# Fitting a nanobody to an actinomycete carrier domain

The site on this carrier domain-containing protein from Actinomycetes poses a mixed chemical problem. Its helices and loops expose methionines, leucines and valines alongside acidic side chains and backbone groups. A binder has to cover the greasy surface without leaving the polar groups buried and unpaired.

Target sequence: MGTSTENASVEQQLLSFLEERTKTPWTPDRDLFADGGLSSLFAMELVVHLESTYDIMVAGPDLQLTNFRTVNAMVAMVDRLRQAAGE

Starting nanobody (VHH): EVQLVESGGGLVQPGGSLRLSCAASGVTLIILRVGWFRQAPGKGREFVATHTKFGSYDRTNYADSVKGRFTISRDNAGNSVYLQMNSLRAEDTAVYYCLFLLVDLGPDFGSYEYWGQGTQVTVSS

This is the structural model for those sequences.
């Protein structure tokens, strides 16, 4: 578990957000939507949370459930979109 | 079937104003985001302005090059988006495209981008 408290990573921030919102601990590779997990409505809450928190825009091609299935996937997408936004 | 109709482009002198409109019909899904992009000759498509709304989330974004001069807005019915362009400059010359990003929150999450055909804006003396 990556737990830097002084400069929390995107991963740590998302894990904390998910634990607070769902009252359940999560791991970076755990599927949020498998086995009666979180709903597609929650996926939209994740989209708006990511956009507001990280100042990114999730374009239509990136707006796919696979990009939100795990914390790992979301971290990868956020990192990519931040680099694009810096251009 | 979703269809977008753009209008409002034209030829205008530097310092002038234009108002672009984009009307959507056939919309049956949630409109997550509307916006405007532009493409100048020999360049790639450039972000201009977007408005994203979902529940209480309501966010408007502008490219740095247009902040303070351009304003995106929507009508009360929500199926039309506008771009008010003031203090126009030669570098604003481009084909402007409207964007509607729709989402389906059914059992299978889906998203769909719809683009207008483009409307020409030319800023010249």

All structures and binding outcomes here are computed, not measured. Residues are numbered sequentially along each chain, without an antibody numbering scheme. Each candidate makes one edit to the running best, initially the starting nanobody.

## 1. S111->F

Binder S111, in CDR3, hydrogen-bonds to the backbone of target G60 and L63 and rests against L63. The S111->F form is predicted to grip the target less tightly, so it is set aside.

The ring reaches target M44, V47 and L63, but both hydrogen bonds disappear. Contacts shift elsewhere too, with binder G106 losing its bond to target S40. The bulk probably disturbs how CDR3 sits.

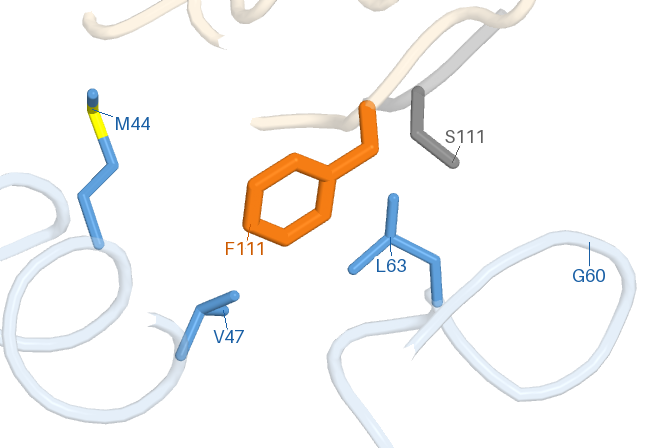
S111->F near target M44, V47, G60 and L63, with the old side chain gray, the new one orange and target residues blue. Only one of the repeated predictions is pictured each time, with dashes for its possible hydrogen bonds; some don't hold up in repeat predictions, and the text doesn't count them.

## 2. T52->R

Binder T52, in CDR2, only grazes target E51. Changing it to arginine lowers predicted affinity sharply, and the edit is dropped.

No reliable pose emerges. Although a nearby glutamate could pair with arginine, the long side chain may not fit here.

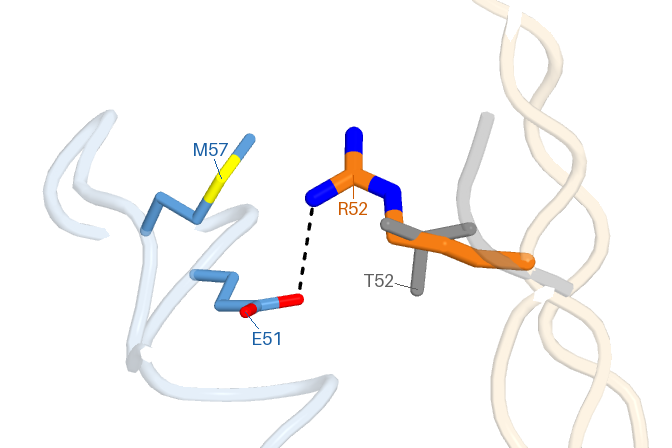
T52->R with target E51 and M57.

## 3. L32->T

Binder L32, in CDR1, lies against target M44. L32->T renders the binder far weaker in the prediction, so leucine stays.

The complex has no dependable pose. Threonine is shorter and more polar, and plausibly covers the methionine poorly.

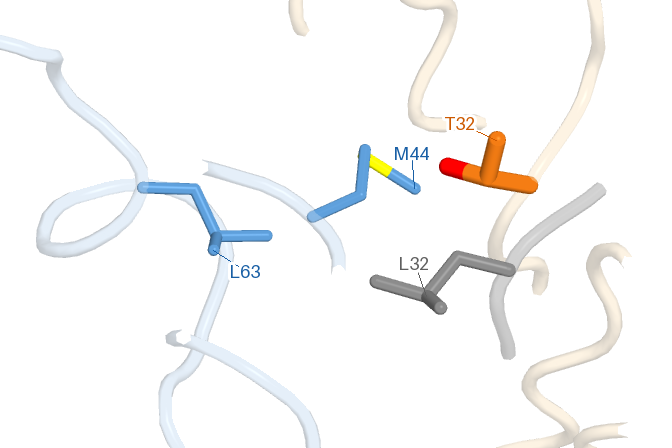
L32->T with target M44 and L63.

## 4. R33->N

Binder R33, in CDR1, forms a salt bridge with target E51, leans on M57 and hydrogen-bonds to the V58 backbone. Against the running best, the modelled binding of R33->N is judged much worse, and arginine is retained.

The variant cannot be placed with confidence. Asparagine lacks the charge and reach that probably let arginine serve all these partners.

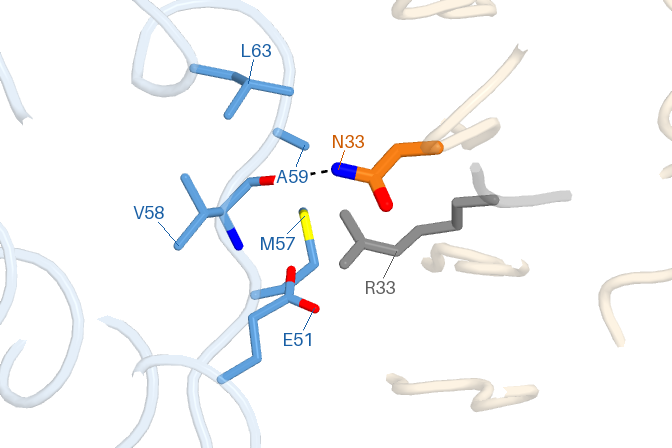
R33->N with target E51, M57 and V58.

## 5. F109->L

Binder F109, in CDR3, contacts target S40, M44, L63, Q64 and L65. The computed interface for F109->L is better, and this candidate becomes the running best.

Leucine keeps the hydrophobic partners, target M44, L63 and L65, while binder V103 loses touch with M44. Lost contacts do not explain a gain, but the smaller branched side chain may fit more comfortably.

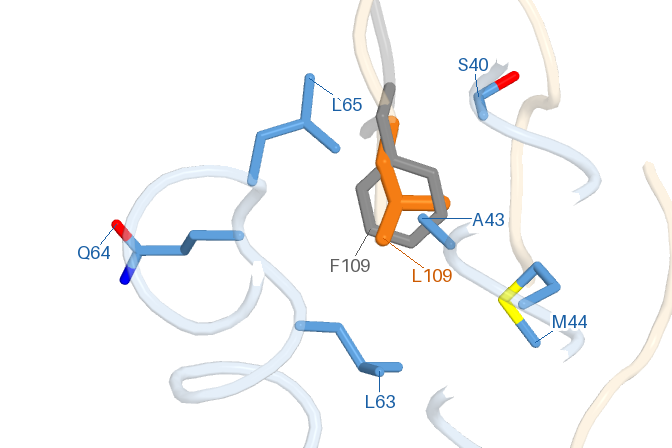
F109->L with target S40, M44, L63, Q64 and L65.

## 6. L105->S

Binder L105, in CDR3, sits against target M44 and hydrogen-bonds to S40 through its own backbone. Next to the running best, L105->S is predicted to bind far worse and is discarded.

No trustworthy pose is found. Serine could still make the backbone bond, so losing the hydrophobic side chain is the likelier cause.

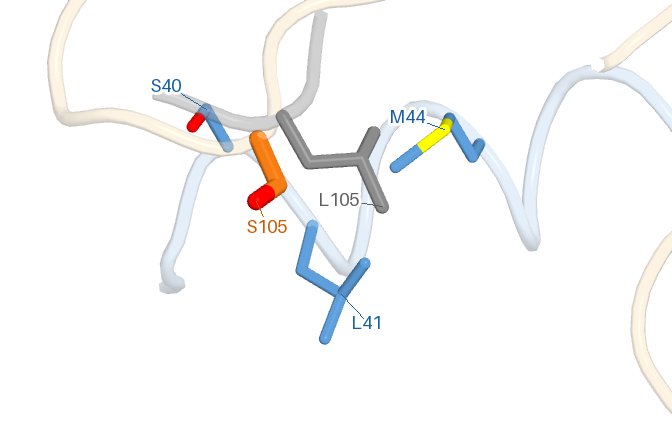
L105->S with target S40, L41 and M44.

## 7. L109->S

Binder L109 nestles among target M44, L63 and L65. The L109->S form is expected to grip much less tightly, so leucine remains.

Its binding pose is uncertain. A small hydroxyl side chain presumably leaves this greasy patch unfilled.

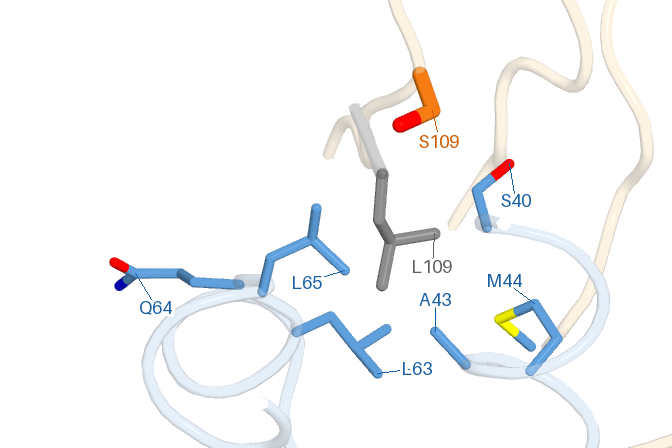
L109->S, laid onto the earlier design's pose, with target M44, L63 and L65.

## 8. R59->K

Binder R59, in CDR2, makes a salt bridge with target D55 and a hydrogen bond to the E51 backbone. Changing it to lysine leaves predicted affinity about the same, and the running best stands.

Lysine preserves the salt bridge without the backbone bond, suggesting that this bond is dispensable.

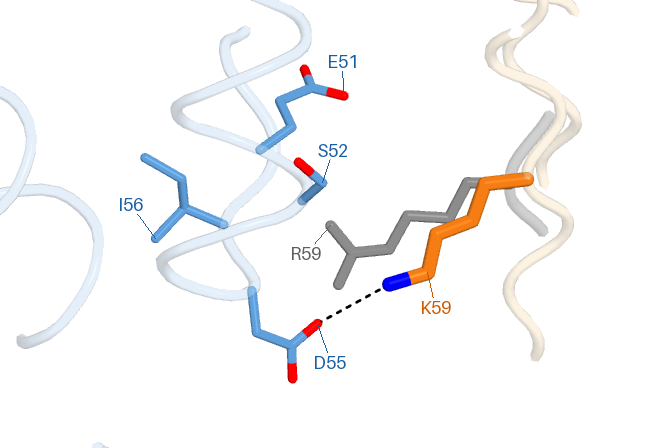
R59->K with target E51 and D55.

## 9. R59->L

The same binder arginine, which engages target D55 and E51, now becomes leucine. R59->L renders the binder less potent in the model and is not kept.

Leucine finds no stable partner. Binder F54 also loses target V48, while binder V103 regains M44. Together with the lysine result, this points to the positive charge as the useful feature.

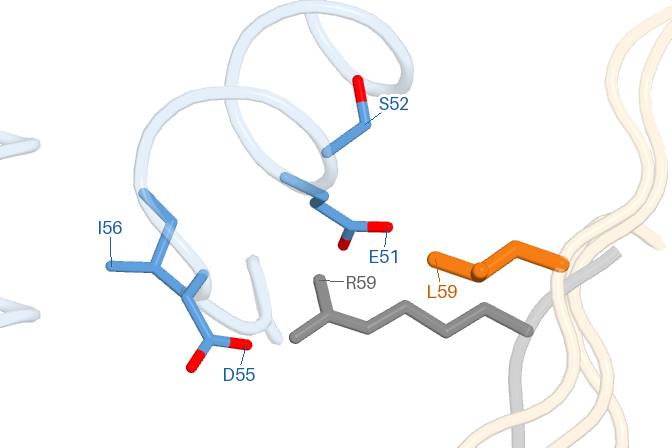
R59->L with target E51 and D55.

## 10. L32->Y

Binder L32, which touches target M44, is replaced by tyrosine. The variant's predicted binding is judged better, making it the new running best.

Tyrosine keeps target M44, extends to V47 and E51, and hydrogen-bonds to E51. Binder V103 also returns to M44. A ring with a polar tip seems well suited to this border between hydrophobic and acidic surface.

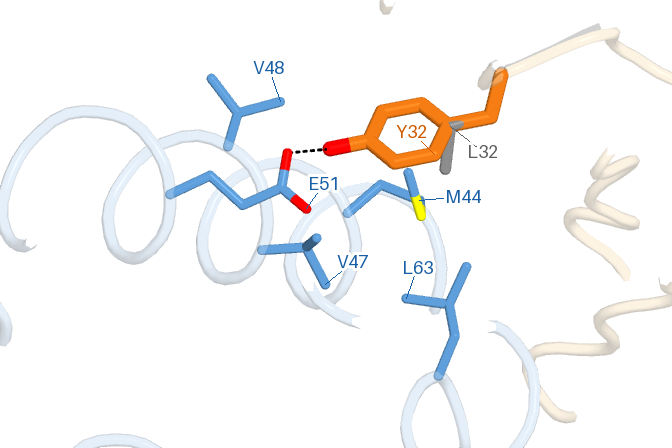
L32->Y with target M44, V47 and E51.

## 11. L109->M

In the current running best, binder L109 rests on target M44. The computed interface for L109->M is worse, and the edit is left behind.

Methionine touches target A43, M44, Q64, L65 and F68, so the extent of contact does not explain the result. Its flexible chain may cost more to hold in place than leucine's.

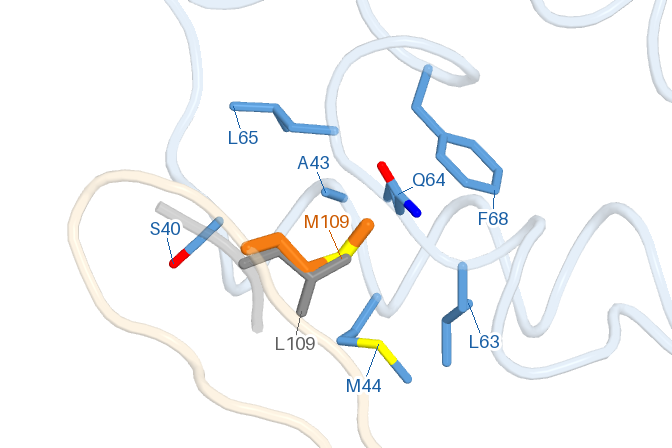
L109->M with target A43, M44, Q64, L65 and F68.

## 12. S111->Q

Binder S111, hydrogen-bonded to the backbone of target G60 and L63, becomes glutamine. Next to the running best, this variant is predicted to bind much worse, so it is dropped.

Glutamine touches target L63 but makes neither bond. Like phenylalanine it is probably too large, and it offers less hydrophobic contact in return.

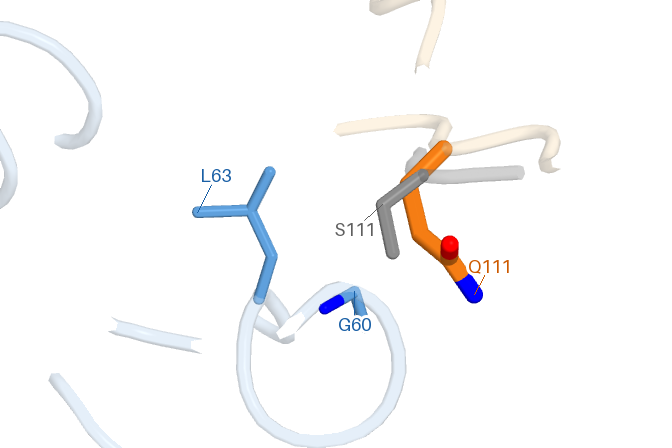
S111->Q with target G60 and L63.

## 13. F54->E

Binder F54, in CDR2, covers target L41, M44 and V48. The F54->E form is modelled as gripping far less tightly, and phenylalanine stays.

Glutamate retains only target V48, and binder L109 loses M44. A carboxylate is likely a poor match for this nonpolar helix face.

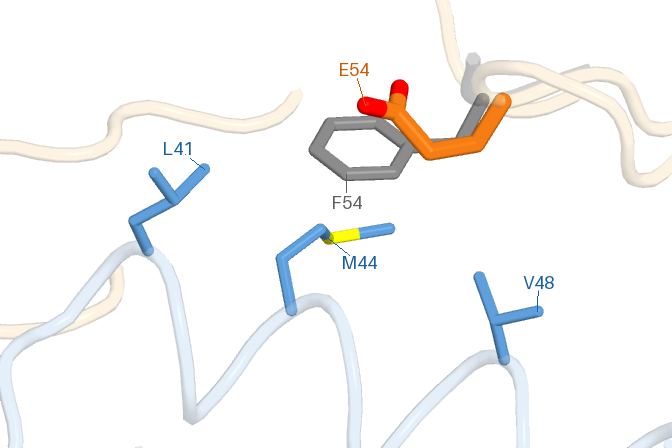
F54->E with target L41, M44 and V48.

## 14. G106->D

Binder G106, in CDR3, hydrogen-bonds through its backbone to target S40. Aspartate here leaves expected affinity essentially unchanged, and the edit is not carried forward.

D106 makes no lasting contact, but binder L105 picks up target S40 and binder L109 picks up A43. These gains may offset the lost bond.

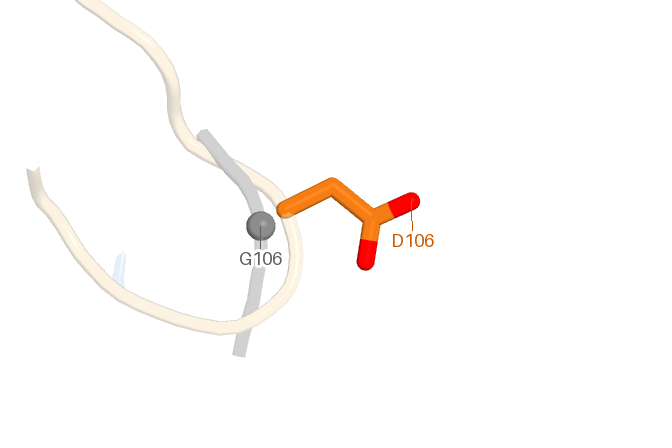
Close-up of G106->D, with no target residue near enough to be drawn.

## 15. S111->G

Binder S111, with its bonds to the target G60 and L63 backbone, is trimmed to glycine. S111->G renders the binder more potent in the prediction, and it takes over as the running best.

Glycine makes a backbone-to-backbone hydrogen bond with target L63. Binder L105 gains target S40 and binder L109 gains F68, while binder L101 loses G60. Removing the side chain probably lets the loop settle closer, consistent with both larger residues faring worse.

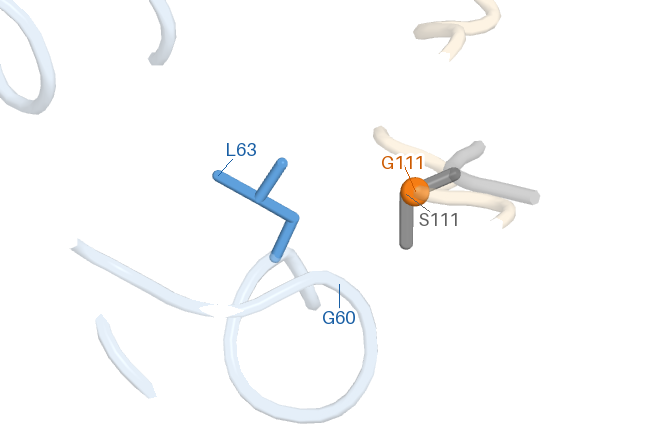
S111->G with target G60 and L63.

## 16. D108->G

Binder D108, in CDR3, only brushes target S40 and L65. Against the running best, the predicted binding of D108->G is judged worse, so aspartate is kept.

Glycine still skims target S40, and such faint contacts do not account for the decline. Another glycine may make the loop too flexible.

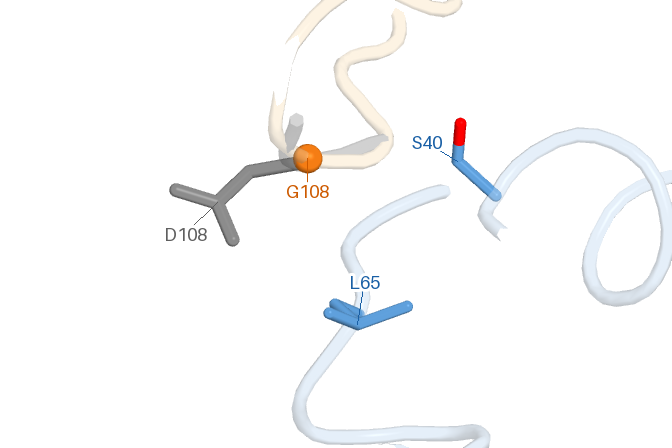
D108->G with target S40 and L65.

## 17. G110->E

Binder G110, in CDR3, makes only glancing contact with target L63. The computed interface for G110->E is about equal to that of the running best, which stays.

Glutamate is just as marginal against target L63, so its side chain probably points toward solvent.

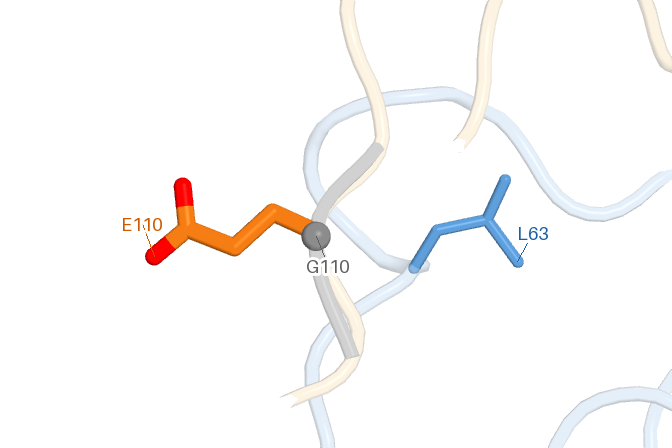
G110->E with target L63.

## The best design

Candidate 15 is the best overall, carrying L32->Y, F109->L and S111->G. It is predicted to bind far better than the starting nanobody, with a confidently modelled interface.

Final sequence: EVQLVESGGGLVQPGGSLRLSCAASGVTLIIYRVGWFRQAPGKGREFVATHTKFGSYDRTNYADSVKGRFTISRDNAGNSVYLQMNSLRAEDTAVYYCLFLLVDLGPDLGGYEYWGQGTQVTVSS

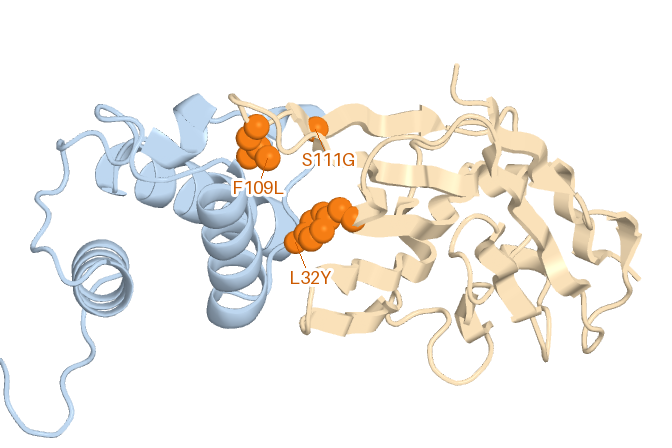
The final complex, with the target pale blue, the binder pale orange and side chains that differ from the start as orange spheres.

## What this target wants

The predictions favor hydrophobic cover around target M44, supplied by binder Y32, F54, V103, L105 and L109. Tyrosine suits binder position 32, where it also bonds to target E51. At binder position 109, leucine does better than phenylalanine or methionine, even though each touches more of the target than the leucine it is compared with.

The target's acidic residues call for positive partners: binder R33 for E51, and arginine or lysine at binder position 59 for D55. Beside the target L63 backbone, the predictions favor glycine at binder position 111. They also favor keeping binder T52 and D108 despite their faint contacts, while binder positions 106 and 110 tolerate the acidic residues tried there.

The edits predicted to weaken binding show what to avoid in the binder: small polar residues at 32, 105 or 109, an acid at 54, loss of charge at 33 or 59, arginine at 52, glycine at 108 and bulk at 111.